Client: The target is glutathione transferase from Pyrobombus.

Target sequence: MLVADRRKVAQSTAICRYLAKQYDLTGKTDWANLHIDATVDTIHDIRHKIAAFHYEEDEKVKAAKRKAAEETLPFILERLDQQVKENDGYFYDGTLSWADLTFVLCSII

Starting minibinder: SMIVFLADFMLSHGGKEDSLITHIKKMLNIVLARAKGMNSPDRDELISNTEDALRDLDRLIKEHQ

Backbone model:
């Protein structure tokens, strides 16, 4: 189960990178890519928090992990919401980047 | 899926993350359009997962109106 979960995470990340490379969704400068990568790290942080309780089999431990995630997620999601709002509907500089695709691709697979 | 959990979670908090919900829907439509042009064995699964996510998102939005 844990191995299968990590395989799906790796598969989704690889698809994200493939699509980003095929459609040139990387940043144009090292500074742009640093900010895009920081956003991607935040997205993976969200994914890890959800996976921690989703794949937990002990019901009491699962409930505790879910509660911890639900206490943390609002702060992260509000920051991402403000980031999209400030960047004209995208995570970075008003343009589509692989951070935007990573957010949804890593969440649907 | 995680996007369904996140969307449900955000909508249950009174839709304070309205820009992020709109962003998710826009990105899913972009992913769907680009997946249809993929030359990869993952193409059909990606299309199906993306269509399912869009359907679930539309349902959740209507349920929280």
């Amino acid at each position: 189960m844990l191995v299968a979960d990590r395989r799906k995470v790796a598969q989704s990340t690889a698809i994200c990178r493939y699509l980003a490379k095929q459609y040139d969704l990387t940043g144009k400068t090292d500074w742009a890519n640093l900010h895009i990568d920081a956003t991607v790290d935040t997205i993976h942080d969200i994914r890890h928090k959800i996976a921690a309780f989703h794949y937990e089999e002990d019901e009491k431990v699962k409930a505790a992990k879910r509660k911890a995630a639900e206490e943390t997620l609002p702060f992260i999601l509000e920051r991402l919401d403000q980031q999209v709002k400030e960047n004209d509907g995208y995570f970075y500089d008003g343009t589509l980047s692989w951070a935007d695709l990573t957010f949804v691709l890593c969440s649907i697979i | 899926s995680m996007i369904v959990f996140l969307a449900d979670f955000m909508l249950s908090h009174g839709g304070k993350e309205d820009s992020l919900i709109t962003h998710i829907k826009k990105m899913l439509n972009i992913v769907l359009a680009r997946a249809k042009g993929m030359n990869s064995p993952d193409r059909d699964e990606l299309i199906s997962n993306t269509e399912d996510a869009l359907r679930d998102l539309d349902r959740l939005i209507k349920e929280h109106q």

Consultant: Every structure described here, and every gain, loss or tie in binding, is a computational estimate rather than a measurement.

Client: Take the starting design as the template, meaning the best design so far. If it acquires L20N, which direction would binding move?

Consultant: Downward, the prediction says. L20, on the binder's second helix, lies against the target's L77, L80, D81, F91 and F103. Asparagine keeps the backbone hydrogen bond to D81 and adds a bond to the L77 backbone, but gives up the hydrophobic packing. The new bond apparently cannot pay for that loss, and the template stays.

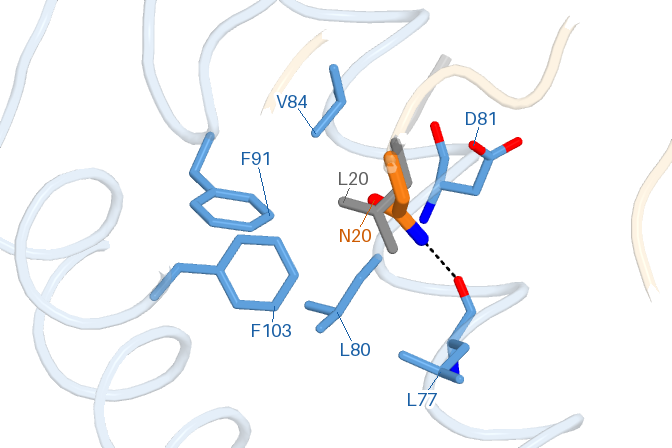
L20N beside target L77, L80, F91 and F103, with the old side chain in gray, the new one in orange and target residues in blue. Throughout, dashed lines are the polar contacts of just the one model drawn; the discussion ignores those that don't recur across predictions.

Client: Assess whether the M10G+E17R mutant is likely to gain or lose affinity.

Consultant: It is predicted to lose affinity. On the second helix, arginine replaces a like-charge pairing with target E78 by a salt bridge, and also bonds to the target's P74 backbone. On the first, glycine gives up most of M10's contact with target L77. Lost packing and glycine's poor helix-forming tendency may outweigh the better charge match, though the two effects cannot be separated.

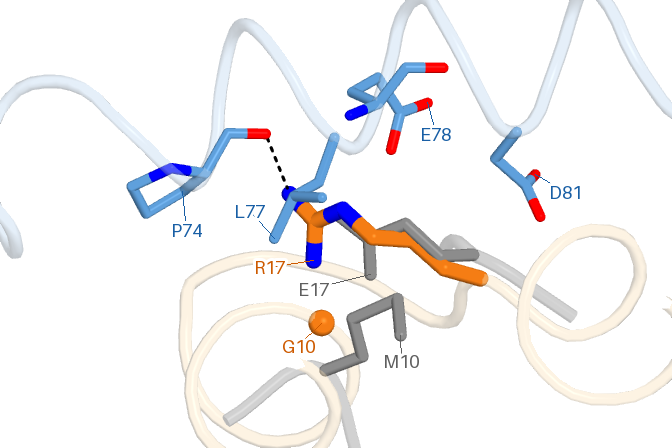
M10G+E17R with target P74, L77, E78 and D81.

Client: Let me know whether L20W+L46F tends to improve or spoil binding.

Consultant: It is predicted to spoil it badly. No reliable bound arrangement emerges, so there are no new contacts to inspect. Tryptophan may be too large for the site L20 occupies, but L46F, on the binder's third helix, could share the blame. Neither edit is kept.

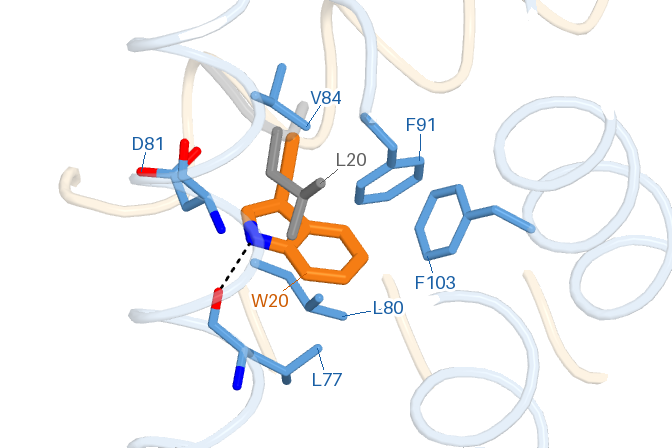
L20W amid target L77, L80, D81, V84, F91 and F103.

Client: How would R34M change the interaction with the target?

Consultant: It would strengthen it, by the computed estimate. R34, late in the binder's second helix, rests against only Y23 on the target. Methionine keeps that contact and adds target L19 and L101, suggesting that this hydrophobic patch prefers a flexible, uncharged chain. Elsewhere, binder N49 gains a hydrogen bond to the target's I108 backbone, while binder D42 loses one to target Q11. R34M joins the template.

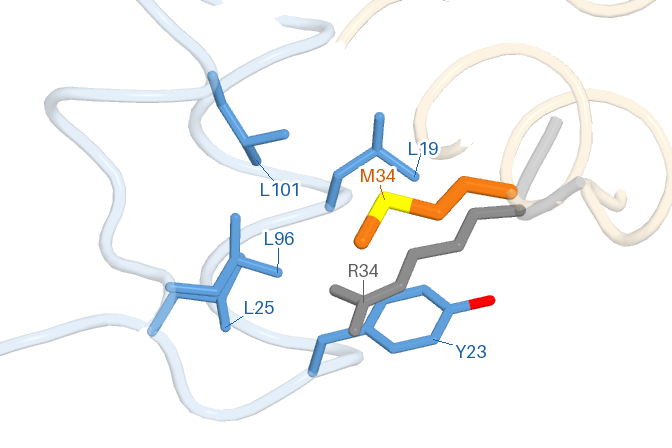
R34M with target L19, Y23, L25, L96 and L101.

Client: Does H23R make this binder stickier?

Consultant: No, it is predicted to be less sticky. H23, on the binder's second helix, sits against target V84, F91 and D100 and hydrogen-bonds to D100. Arginine might seem a natural partner for that aspartate, but it reaches toward target G89 and Y90 instead, leaving both D100 and F91. Those losses may explain the drop, so histidine stays.

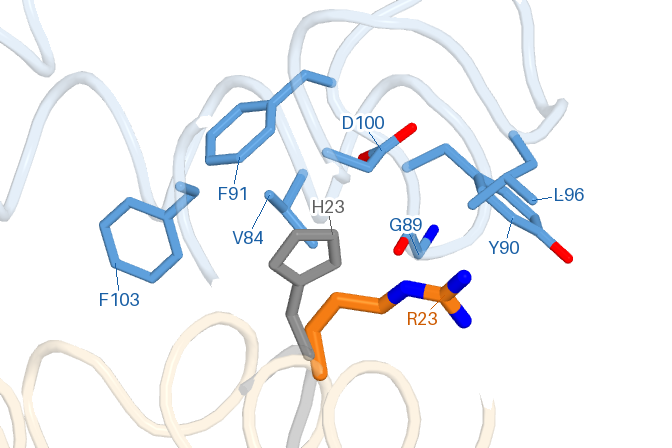
H23R near target V84, G89, Y90, F91 and D100.

Client: Suppose the template acquires F5W+H23F. Which way would binding move?

Consultant: Probably nowhere; the prediction stays flat. On the first helix, tryptophan retains target I50, F53 and L73 and exchanges R66 for E70. Phenylalanine at binder position 23 loses the hydrogen bond to target D100 but adds contact with Y90 and F103. Extra packing may compensate for the bond, or one edit may offset the other. The template is unchanged.

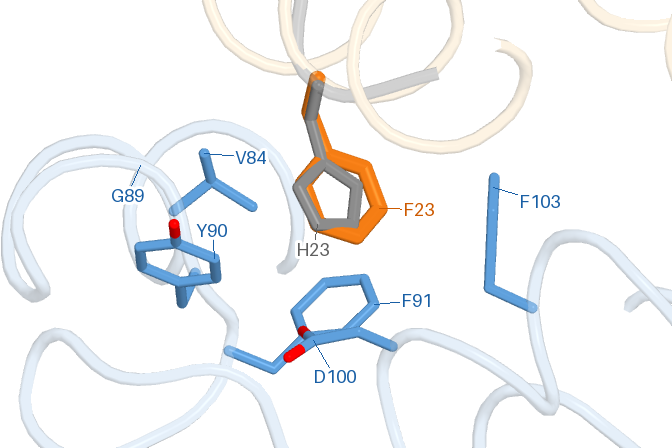
H23F among target V84, Y90, F91, D100 and F103.

Client: Is the S19D mutant likely to gain or lose affinity?

Consultant: Likely neither; predicted affinity holds. S19, near the start of the binder's second helix, touches target K85 and bonds to target D81 through its own backbone. Aspartate preserves both interactions, although it puts a negative charge near D81. A backbone bond needs no particular side chain, which may explain the tolerance. Serine stays.

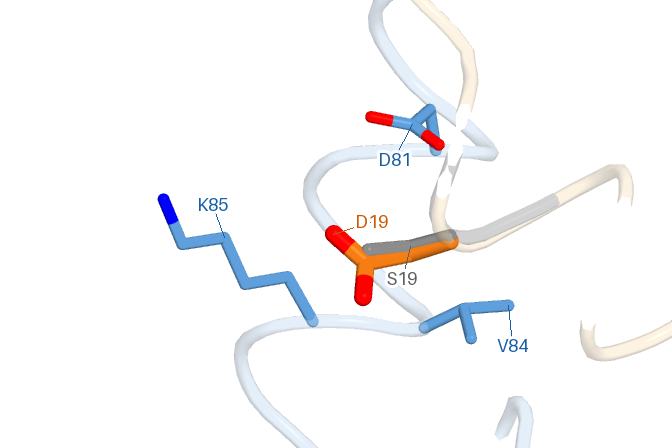
S19D beside target D81, V84 and K85.

Client: Tell me whether I3F+F5W tends to improve or spoil binding.

Consultant: It tends to improve it in the predictions. Both edits lie on the first helix. Phenylalanine keeps I3's contacts with target S107 and I108, including the backbone-to-backbone bond with S107. Tryptophan again trades target R66 for E70 while staying against I50, F53 and L73.

The larger rings may cover these surfaces more fully, though the contacts change too little to settle it. F5W also appears in the earlier neutral pair, but neither edit is seen alone, so the credit belongs to the combination. Both enter the template.

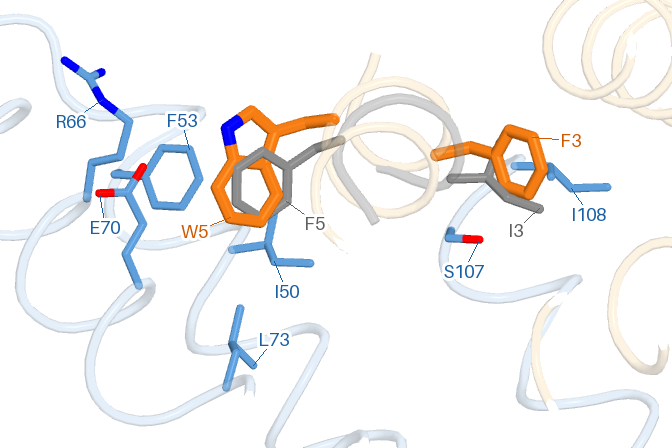
I3F+F5W with target I50, F53, R66, E70, L73, S107 and I108.

Client: How would L20F change the interaction?

Consultant: It is expected to weaken it. Phenylalanine keeps the leucine's current partners and adds target L77 and V84. However, nearby binder D18 loses its backbone bond to target D81, and binder E17 comes off L77. The ring may be nudging the start of the second helix out of place, so touching more residues need not mean a better fit. Leucine stays.

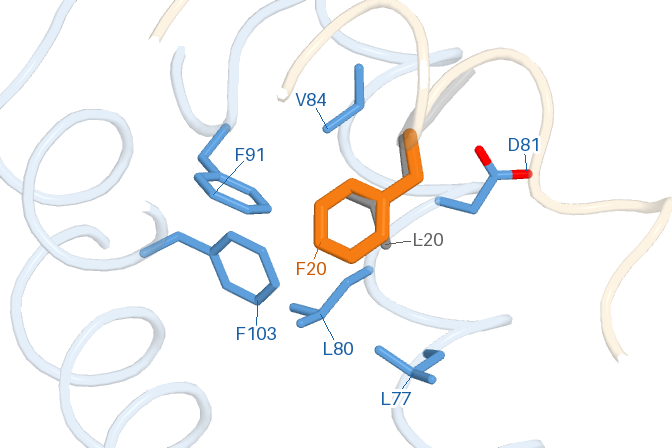
L20F amid target L77, L80, D81, V84, F91 and F103.

Client: Does K16A+E45D make the binder stickier?

Consultant: No, it is modelled as about equally sticky. K16, in a binder loop, only grazes target E78 and D81, as does alanine. On the third helix, shortening E45 to aspartate removes a hydrogen bond to target Q11. Neither the lysine nor that bond seems to contribute much, and the pair is not adopted.

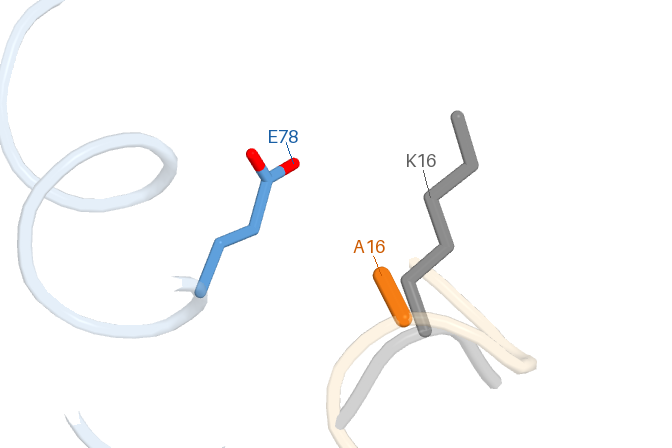
K16A near target E78.

Client: If the template takes L46F alone, where would binding go?

Consultant: Most likely downward, as computed. Binder L46 makes only glancing contact with target I15, L105, I108 and I109. Phenylalanine settles against I15 and L105, but binder M34 loses target L101 and binder D42 loses I15. The added bulk plausibly disturbs its neighbors' packing, so the template keeps leucine.

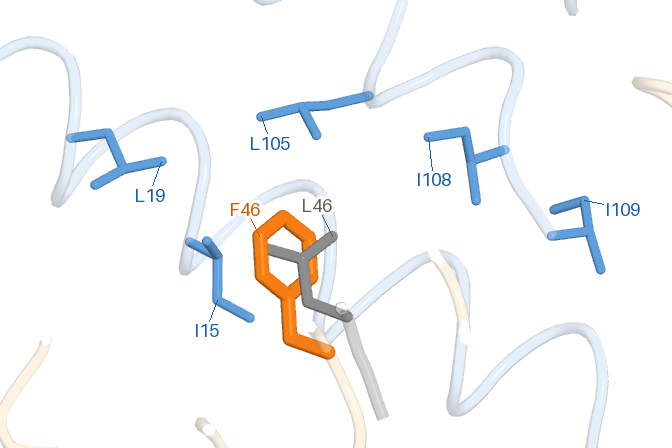
L46F with target I15, L19, L105, I108 and I109.

Client: Assess whether M38R+E45D is likely to gain or lose affinity.

Consultant: A loss is predicted. M38, in the loop after the binder's second helix, lies on target Y18 and L19, whereas arginine finds no lasting partner. Aspartate again misses target Q11, and binder N49 loses its bond to the target's I108 backbone. Since E45D is tolerated alongside K16A, the likelier cause is replacing a hydrophobic contact with a charged side chain at 38. Both edits are dropped.

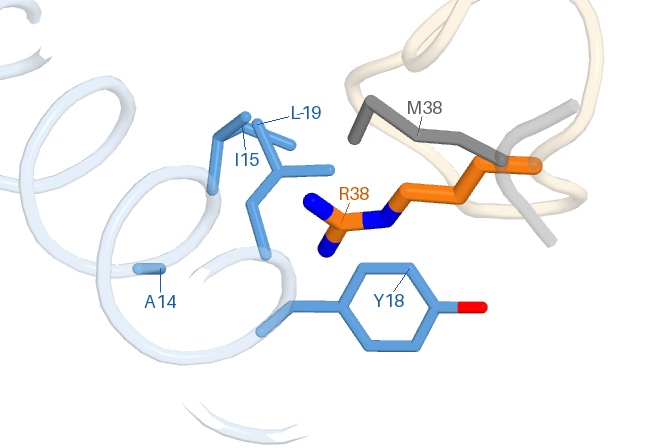
M38R beside target A14, I15, Y18 and L19.

Client: I'd like to know whether S19V tends to improve or spoil binding.

Consultant: It seems to do neither in the predictions. Valine keeps the backbone bond to target D81 and the contact with K85, and adds V84 to no evident benefit. As with aspartate, the backbone appears to do the work here. The template stands.

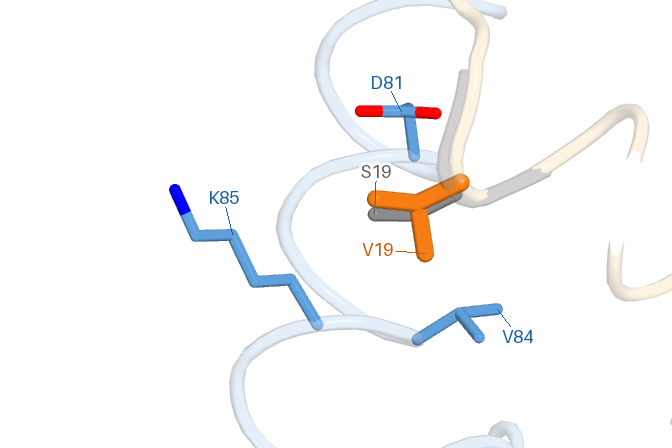
S19V with target D81, V84 and K85.

Client: How would I24T change the interaction?

Consultant: It would strengthen it, according to the prediction. I24, on the binder's second helix, presses against target F103 and V104, while the smaller, more polar threonine hardly reaches them. The gains appear along the same helix: binder L20 regains target L77, H23 meets target F103, and I30 regains target L96. Less bulk may let the helix seat better, although threonine's own contacts do not explain the result. I24T is carried forward.

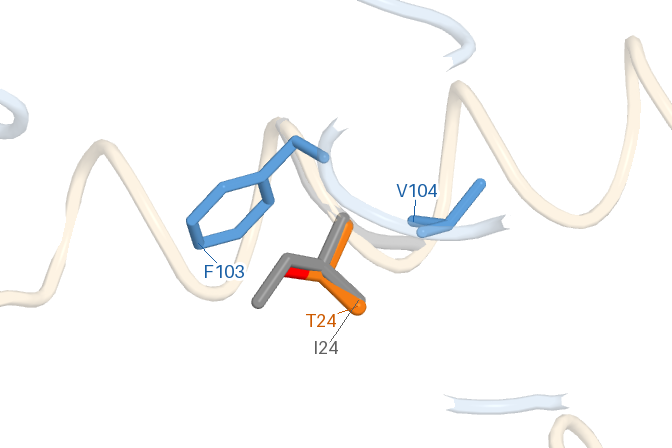
I24T facing target F103 and V104.

Client: Does L28F make the binder stickier?

Consultant: No, it is expected to be less sticky. At this second-helix position, leucine and phenylalanine both contact target V104 and I108, so the ring finds no new partner. Meanwhile, binder I30 loses target L96. Crowding is a possible cause, though the contacts offer little evidence. The template keeps L28.

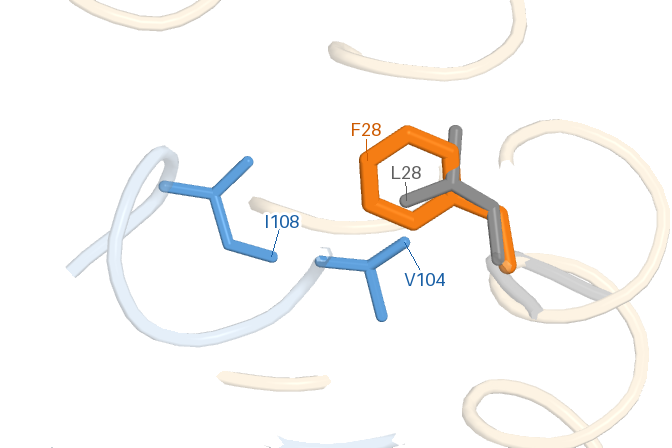
L28F against target V104 and I108.

Client: Were the template to acquire H23L, which direction would binding move?

Consultant: Probably nowhere; computed binding is level. Leucine remains against target V84, F91 and D100, but gives up F103 and the hydrogen bond to D100. That bond therefore looks dispensable if the side chain still fills the site beside F91, which arginine does not. Histidine remains in the template.

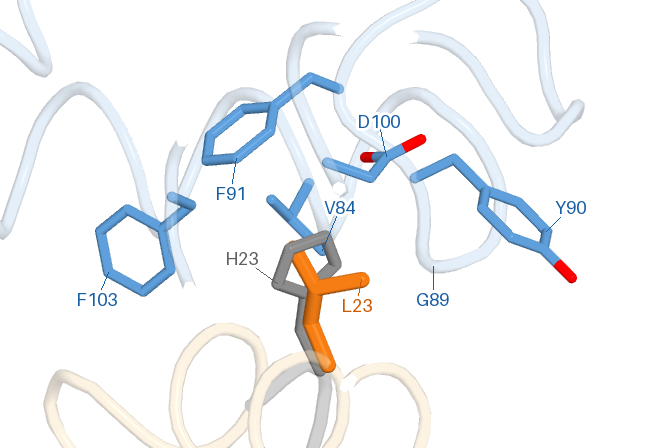
H23L among target V84, F91, D100 and F103.

Client: Is the H23F+M34Y mutant likely to gain or lose affinity?

Consultant: Likely neither; modelled affinity holds. Phenylalanine loses the hydrogen bond to target D100 but keeps histidine's packing partners and adds G89 and Y90. Tyrosine retains methionine's contacts with target L19, Y23 and L101 and reaches L96 too. Both sites appear to accept an aromatic ring, at least in combination, but the template does not change.

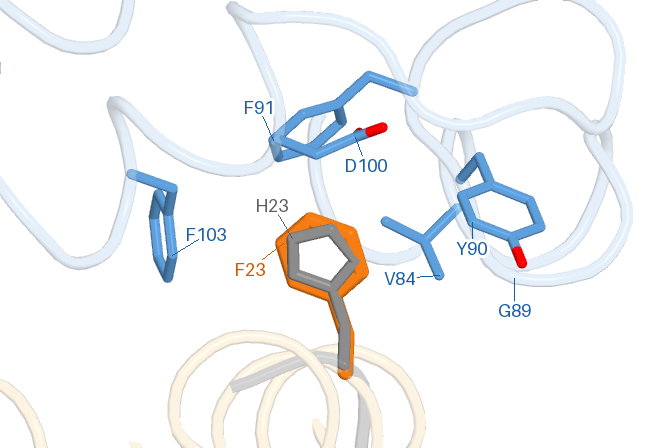
H23F with target V84, G89, Y90, F91, D100 and F103.

Client: Which design comes out best overall?

Consultant: The template carrying I3F+F5W+I24T+R34M. It is predicted to bind far better than the starting design, and its interface is modelled with confidence.

Final sequence: SMFVWLADFMLSHGGKEDSLITHTKKMLNIVLAMAKGMNSPDRDELISNTEDALRDLDRLIKEHQ

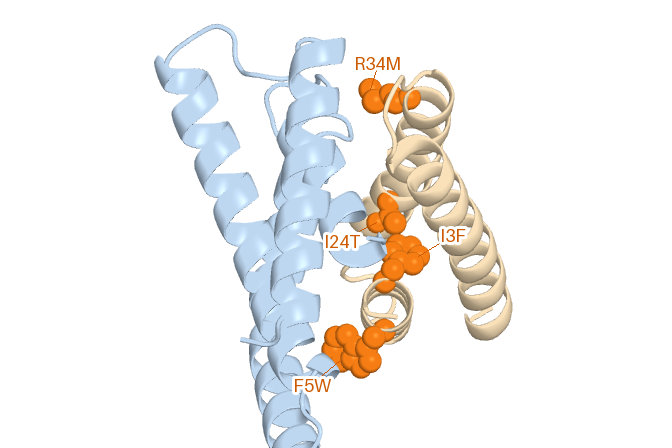
The whole final complex, with the target in pale blue, the binder in pale orange and side chains that differ from the start as orange spheres.

Client: What does this target want from a binder?

Consultant: The predictions favor a broad hydrophobic face with carefully sized side chains. On the binder's first helix, they favor the aromatic pair F3 and W5, the former against target S107 and I108, the latter against target I50, F53 and L73. Binder L6, F9 and M10 gather around target L77.

On the second helix, they favor leucine at 20 and 28, and threonine over isoleucine at 24. Position 23 accepts histidine, leucine or, in the pairs examined, phenylalanine, all of which lie against target V84 and F91. Binder residues 18 to 20 hold target D81 through backbone hydrogen bonds, and the side chain at 19 can vary. Farther along, methionines at 34 and 38 suit the patch around target L19, with tyrosine apparently tolerated at 34.

The predictions disfavor asparagine at binder position 20, arginine at 23, 34 and probably 38, and aromatic replacements for the leucines at 20, 28 and 46. Glycine at 10 is also suspect. Overall, they favor preserving well-fitted hydrophobic packing over adding a hydrogen bond, a salt bridge or a larger ring at its expense.